Q: The target is an ABC transporter solute-binding protein from Methanothrix.

Target sequence: MDRIGDEIRLVGEVFSREKDADDIASYLESQIDEIRSRTKDVPVEEKVRMMQLGLSPRAREGGGAGMAWGLDTIESYFIEDTANAKNAYEGTGAFVVVATGQILTMDPDVIVLPTAQGYHPASELYTAPYYQNLQELSAMKNGRVYALP

Starting antibody Fv, numbered sequentially along each chain: VH: DVQLQESGPSLVKPSQTLSLTCSVTGDSVTRGPWSWIRKFPGNRLEYMGYVNVLDVTYYNPSLKSRISITRDTSKNQYYLDLNSVTTEDTATYYCANGFGSYWGQGTLVTVSA VL: DIVLTQSPATLSVTPGNSVSLSCRASQSVGDILHWYQQKSHESPRLLIKYAAILASGIPSRFRGRGRGTRFRLSINSVETEDFGMYFCQQTFDWPYTFGGGTKLEIK

Co-folded model of the target and the binder:
Amino acid sequence: MDRIGDEIRLVGEVFSREKDADDIASYLESQIDEIRSRTKDVPVEEKVRMMQLGLSPRAREGGGAGMAWGLDTIESYFIEDTANAKNAYEGTGAFVVVATGQILTMDPDVIVLPTAQGYHPASELYTAPYYQNLQELSAMKNGRVYALP
Amino acid sequence: DVQLQESGPSLVKPSQTLSLTCSVTGDSVTRGPWSWIRKFPGNRLEYMGYVNVLDVTYYNPSLKSRISITRDTSKNQYYLDLNSVTTEDTATYYCANGFGSYWGQGTLVTVSA
Amino acid sequence: DIVLTQSPATLSVTPGNSVSLSCRASQSVGDILHWYQQKSHESPRLLIKYAAILASGIPSRFRGRGRGTRFRLSINSVETEDFGMYFCQQTFDWPYTFGGGTKLEIK
């Protein structure tokens, strides 16, 4: 998935905004390259195991802990290619419901909450009775749970 | 590694407050969650409540108005207070971590006139 | 509250034989169902978490399975140390609840 800039440029061509699209694409590509340059020398055995975990009432209705993104997603591309980390969820597909036991077995080093902070803030993952058992995770014990504002 | 030990009275009179202490060694009481669970005569277990890592408490609704769970980080202890006890509160009381992997030995508390 | 119904109430078995214990939930709890053993004068001991994951230090003769409302704990080739009470617990919804227990006793 290294063609995000090409997709932006294609949209620019469609709307006769080629220079604006190129400026946006070039900026994005430079930010990705900066992250790559900082992480590219991390050896395989030191890669951080990272999981994006989408907290959702729909996942909870089925007894699941949340939603994951598999190896064939753009989210996994940013984890593995851009950040030089390992996606702890090794399945395929987007918005895949994962059970609490599955997440505990994966035991990621880092959890990223991609949903807006106001829907499921990181503190809810620590405090709500439904999520209490996830507190056994290495990421939870070590405070390595990150949500965007 | 982690050890939990209950302490407190074994006999309490009706209408009094039952107060128990759980002493934690091998882990910090700040790392929560920490629970109180009781076992009635006849082998019925009841999850009474817990205090979490952020000092937020959850109480079984059947006990909500009578129960308080607190912690003291300087002593590495957490506590159960159960107000206005009756003979129906006679049980063995356990402290445990919130994951159920470490339990105290249990303490029998009898409520009797 | 989610009610957990365990059966049978008592199970008599000769050491060396295998047994299976049942726990039924009044509504779905997903996989968020745990099993404890309690011997006389001891504290409960976690055996199985999340329906099927062996807790640390638990022998492989113990096996859990199930999802939703129906769960089973199996013990292959029961040993004399296995006699005692067995409880299921759900931590799917508050308040957390336990089943009424199954007593495993020597035949």

A: All structures and effects on binding discussed here are computed, not measured.

Q: How does VH Phe99Leu + VL Ile32His + VL Trp94Val affect the bound state?

A: It is predicted to be greatly stabilised, and this variant becomes the reference, the design that later substitutions build on. In CDR-L1, VL Ile32 only rests against target Thr100, whereas histidine packs against and hydrogen-bonds to both Thr100 and Tyr130, plausibly suiting their hydroxyl groups better. In CDR-H3, VH Leu99 trades the phenylalanine's contacts with target Gln135 and Glu136 for Asn133. VL Val94 meets target Pro129, as the tryptophan does.

Nearby, VH Asn52 and Leu54 engage target Tyr126, while VH Leu54 and Tyr58 lose their earlier contacts. No single substitution can take the credit.

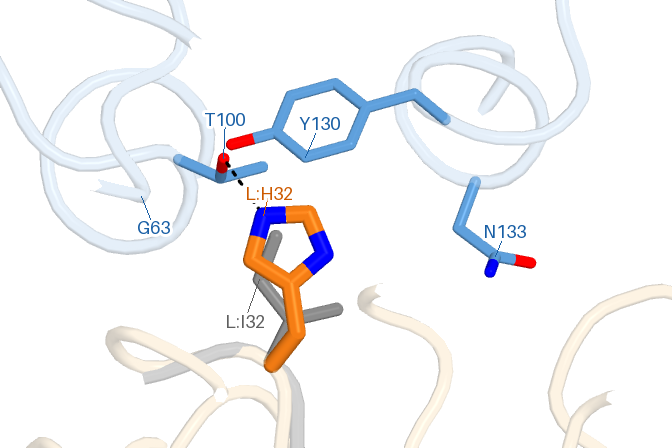
VL Ile32His near target Thr100 and Tyr130, with the old side chain gray, the new one orange and target residues blue. Only one of the repeated predictions is pictured each time, with dashes for its possible hydrogen bonds; the discussion ignores those that don't recur across predictions.

Q: Would VL Phe92Leu make a stronger or a weaker candidate?

A: Much weaker, by prediction, so phenylalanine stays. Its ring, in CDR-L3, lies against target Gly63 and Tyr130. With leucine the antibody cannot be placed reliably, so there are no new contacts to inspect. A shorter, branched side chain may fail to span that surface.

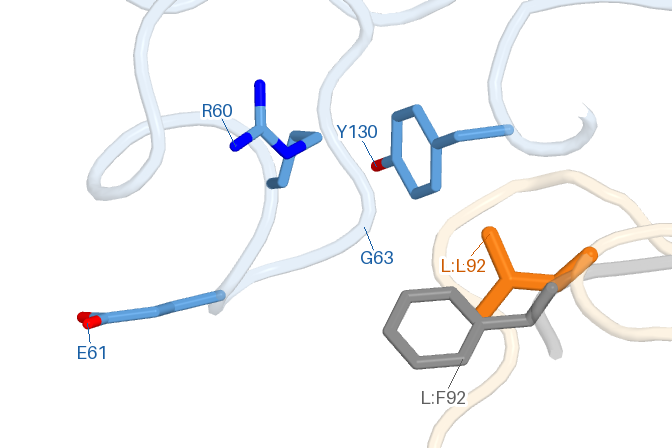
VL Phe92Leu beside target Gly63 and Tyr130.

Q: Is VH Val53Ile harmful or helpful to the complex?

A: Helpful, as modelled, and it joins the reference. In CDR-H2, valine only grazes target Tyr126 and Gln135. Isoleucine packs against target Gln135 and Lys141, and its backbone hydrogen-bonds to Gln135, so the extra carbon seems to close a gap. VH Asn52 also gains contact with target Gln135, and VH Arg31 meets target Lys141 despite their like charges.

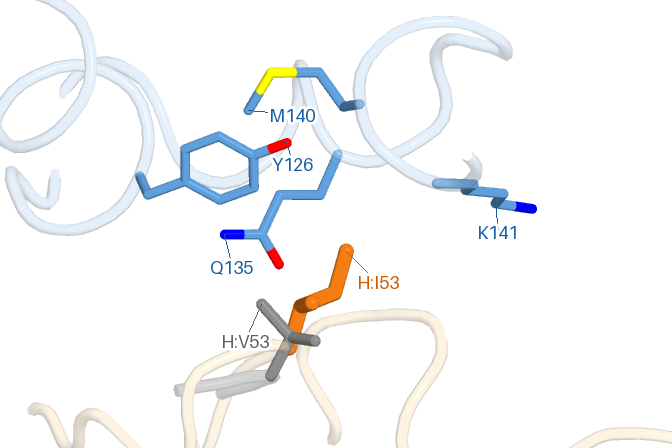
VH Val53Ile among target Tyr126, Gln135, Met140 and Lys141.

Q: What does VL Phe92Met do to the bound state?

A: Its predicted stability is essentially unaltered, and the reference keeps phenylalanine. Here the ring contacts target Tyr130; methionine reaches both Tyr130 and Gly63, and VL His32 gains packing and a hydrogen bond with the target's Gly63 backbone. A long, flexible side chain can apparently stand in for the ring where leucine cannot.

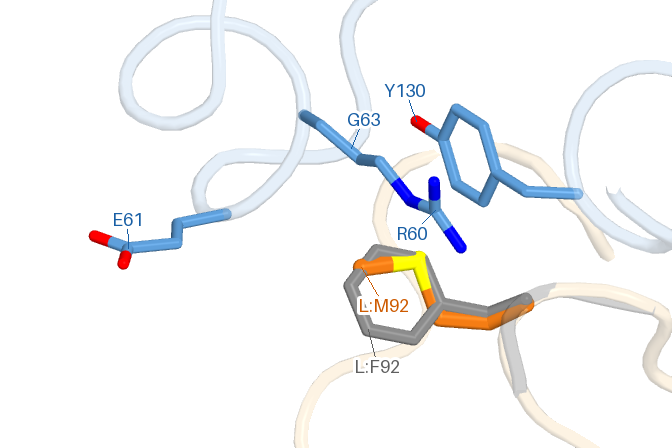
VL Phe92Met with target Arg60, Glu61, Gly63 and Tyr130.

Q: Would VH Asn52Arg be a stronger or a weaker binder?

A: Far weaker, the prediction suggests, and it is dropped. VH Asn52, in CDR-H2, hydrogen-bonds to the target's Tyr126 backbone and to Gln132, while nestling against Gln132 and Gln135. The arginine variant has no dependable bound arrangement. Its long, charged side chain probably cannot fit where a compact amide does.

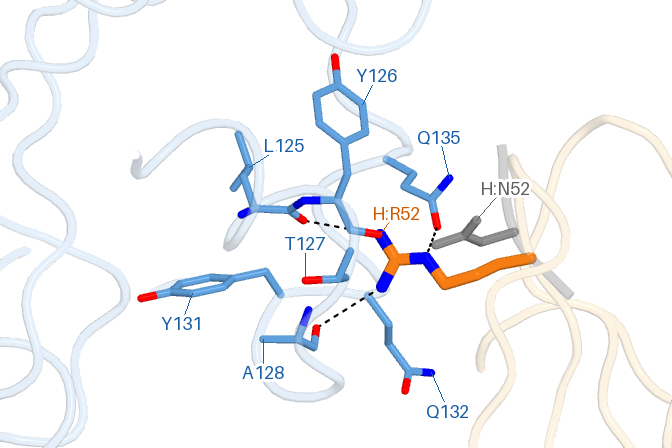
VH Asn52Arg near target Tyr126, Gln132 and Gln135.

Q: Does VH Ile53Gln harm or help the complex?

A: It is predicted to harm it, so isoleucine remains. Glutamine hydrogen-bonds to target Gln135 but gives up the packing against Gln135 and Lys141. The neighbouring contacts that come with isoleucine disappear too. Nonpolar packing seems worth more here than a polar tip.

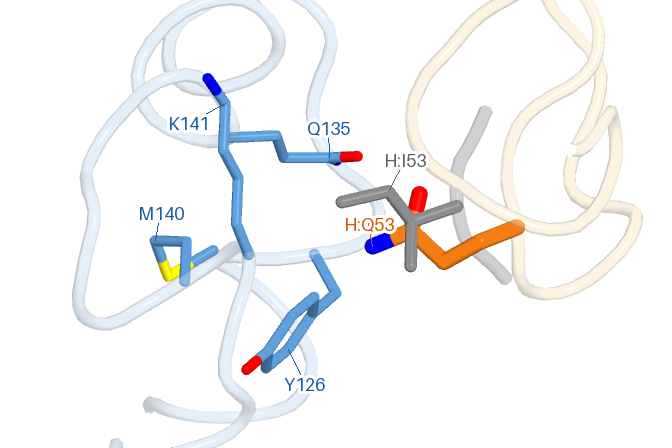
VH Ile53Gln beside target Gln135 and Lys141.

Q: How would you characterise the impact of VH Gly32Tyr on the bound state?

A: The computed effect is about neutral, and glycine is kept. This CDR-H1 position skims target Gln135 as glycine and target Lys141 as tyrosine. There appears to be room for a ring, but little for it to grip.

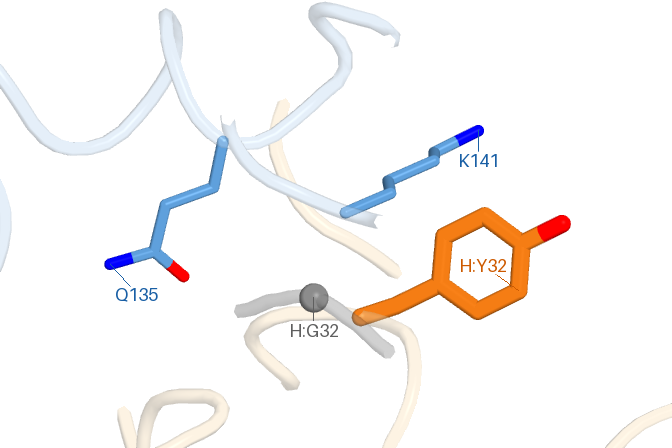
VH Gly32Tyr near target Gln135 and Lys141.

Q: Is VL Lys49Ile a stronger or a weaker candidate?

A: It is expected to be much weaker, leaving the reference unchanged. This framework lysine forms a salt bridge with target Glu136, which isoleucine cannot do, and the variant yields no trustworthy complex. The lost charge may matter, but a branched, nonpolar residue could also disturb the adjoining CDR-L2.

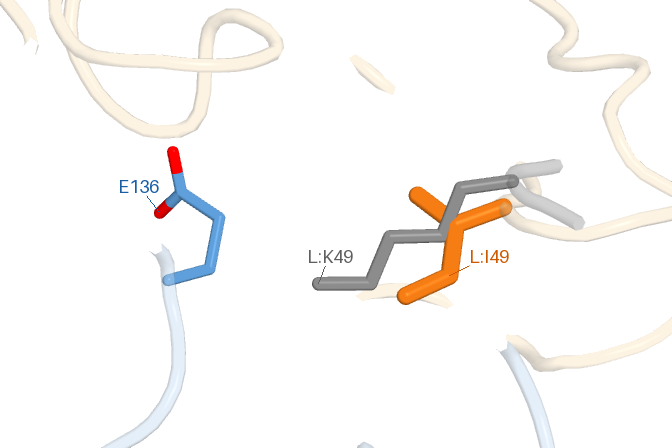
VL Lys49Ile opposite target Glu136.

Q: Is VL Gly30Ala harmful or helpful?

A: Helpful in the prediction, and it is carried forward. In CDR-L1, glycine only brushes target Gly63, and alanine is similarly marginal at Gly62 and Gly63. However, VL His32 gains packing and a hydrogen bond with the target's Gly63 backbone, and VH Arg31 hydrogen-bonds to target Asn142. Being less flexible, alanine may steady the loop.

Meanwhile, VL Asp31 loses its hydrogen bond to target Gly101, VL Tyr50 its packing against target Asn133, and VL Lys49 its salt bridge. That bridge alone therefore seems unlikely to explain the previous round.

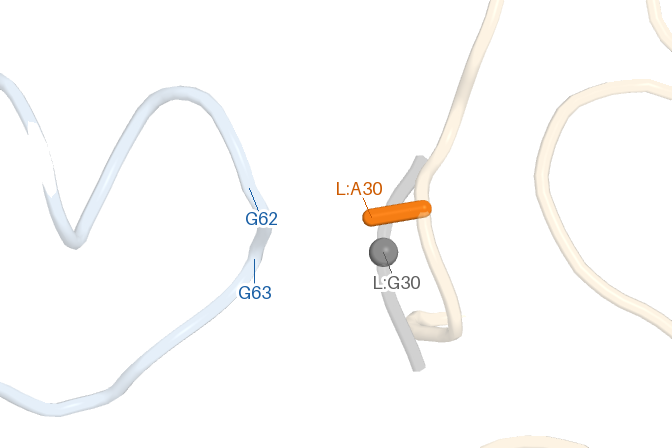
VL Gly30Ala next to target Gly62 and Gly63.

Q: How does the bound state respond to VH Ile53Phe?

A: It is destabilised, as computed, and isoleucine stays. Isoleucine now lies against target Gln135, Met140 and Lys141. Phenylalanine contacts target Tyr126 and Gln135 instead and loses the backbone hydrogen bond, while VH Arg31 releases target Asn142. Shape seems to count as well as hydrophobicity.

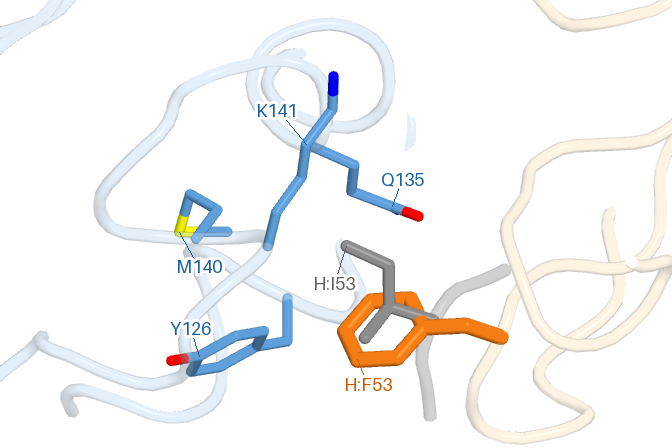
VH Ile53Phe among target Tyr126, Gln135, Met140 and Lys141.

Q: Would VH Asn52Asp + VH Leu99Pro + VL Thr91Ile bind more strongly or more weakly?

A: Far more weakly, by prediction, and none is kept. In the reference, VH Asn52 hydrogen-bonds to target Tyr126 and Gln132, while target Asn133 touches VH Leu99 and hydrogen-bonds to VL Thr91. The variant's placement is too uncertain to interpret. Aspartate lacks the amide's donor, proline constrains the backbone and isoleucine removes a hydroxyl, but this round cannot separate their effects.

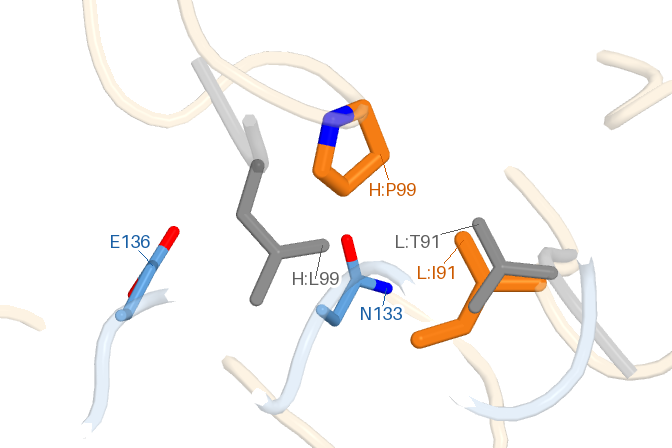
VH Leu99Pro + VL Thr91Ile near target Asn133 and Glu136, with the variant laid onto the earlier design's pose.

Q: Does VH Pro33Tyr help or harm the complex?

A: The modelled harm is large, so proline is retained. This CDR-H1 proline sits against target Gln135. Tyrosine keeps that contact and adds packing and a hydrogen bond with target Glu136, but the antibody shifts. VH Gly32 and Tyr50 gain hydrogen bonds, while VH Arg31 leaves target Lys141 and VH Asn52 leaves target Gln135. These exchanges do not explain so large a loss; perhaps proline maintains the loop's shape.

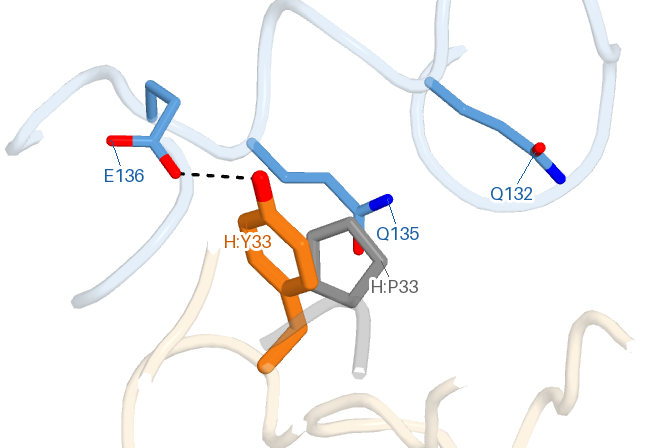
VH Pro33Tyr with target Gln132, Gln135 and Glu136.

Q: What is the impact of VL His32Phe on the bound state?

A: It is predicted to be severely destabilised, and histidine stays. Histidine fits against target Gly63, Thr100 and Tyr130, hydrogen-bonding to Thr100 and the Gly63 backbone. No convincing binding geometry emerges with phenylalanine. Like the original isoleucine, it lacks side-chain hydrogen-bonding atoms, which suggests that the ring nitrogens matter.

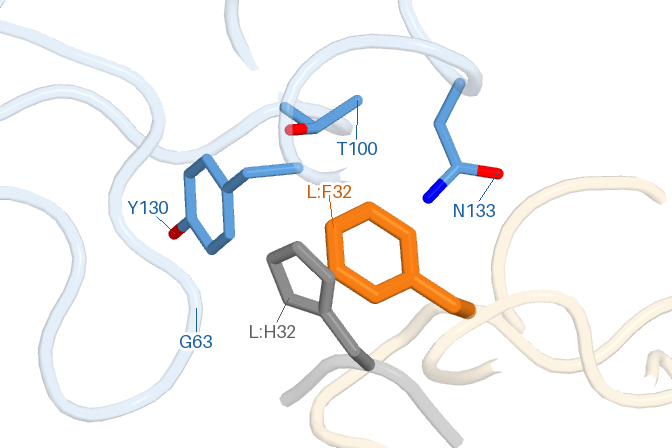
VL His32Phe among target Gly63, Thr100, Tyr130 and Asn133.

Q: Would VL Ala30Gly + VL His32Phe + VL Phe92Tyr be a stronger or a weaker candidate?

A: Much weaker, as predicted, and the reference stands. The substitutions all affect residues near target Gly63, where VL His32 and Phe92 also contact target Tyr130, and the variant's interface cannot be resolved. It undoes the helpful alanine and repeats VL His32Phe, which alone could account for the loss, so the tyrosine's own effect is unknown.

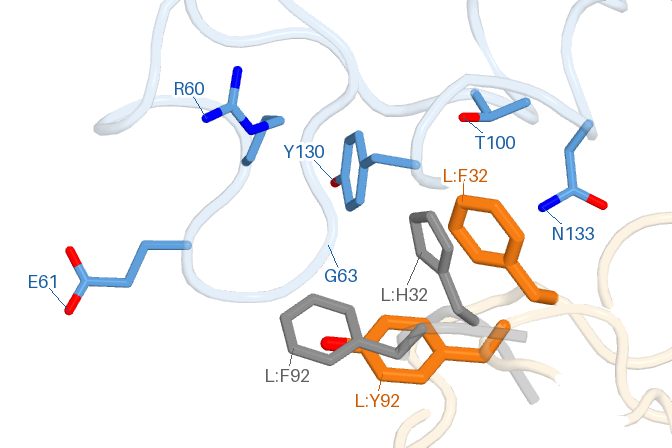
VL His32Phe + VL Phe92Tyr near target Gly63, Thr100 and Tyr130.

Q: Which design is best overall?

A: The one carrying VH Val53Ile + VH Phe99Leu + VL Gly30Ala + VL Ile32His + VL Trp94Val. It is predicted to bind far better than the start, with moderate confidence in its interface.

Final sequence: VH: DVQLQESGPSLVKPSQTLSLTCSVTGDSVTRGPWSWIRKFPGNRLEYMGYVNILDVTYYNPSLKSRISITRDTSKNQYYLDLNSVTTEDTATYYCANGLGSYWGQGTLVTVSA VL: DIVLTQSPATLSVTPGNSVSLSCRASQSVADHLHWYQQKSHESPRLLIKYAAILASGIPSRFRGRGRGTRFRLSINSVETEDFGMYFCQQTFDVPYTFGGGTKLEIK

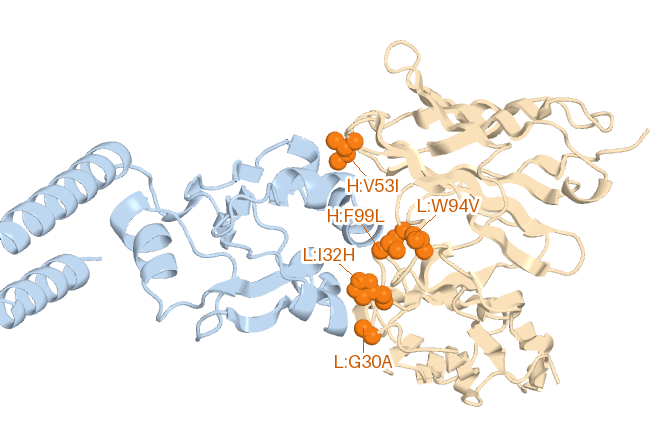
The whole final complex, with the target pale blue, the binder pale orange and side chains that differ from the start as orange spheres.

Q: What does this target want from a binder?

A: The predictions favour compact hydrogen-bonding side chains: histidine at VL 32 for target Gly63 and Thr100, and asparagine at VH 52 for target Tyr126 and Gln132. Beside them they favour well-fitted nonpolar groups: isoleucine at VH 53 against target Gln135, Met140 and Lys141, and phenylalanine or methionine at VL 92 against target Tyr130. VH Leu99, VL Tyr50 and VL Thr91 surround target Asn133, and VL Val94 and Tyr96 meet target Pro129, though none is tested alone.

They also favour VL Ala30, VL Lys49 and VH Pro33, possibly as structural support. They argue against arginine at VH 52, glutamine or phenylalanine at VH 53, tyrosine at VH 33, phenylalanine at VL 32, isoleucine at VL 49 and leucine at VL 92. Added bulk seems to pay only when it preserves the surrounding fit.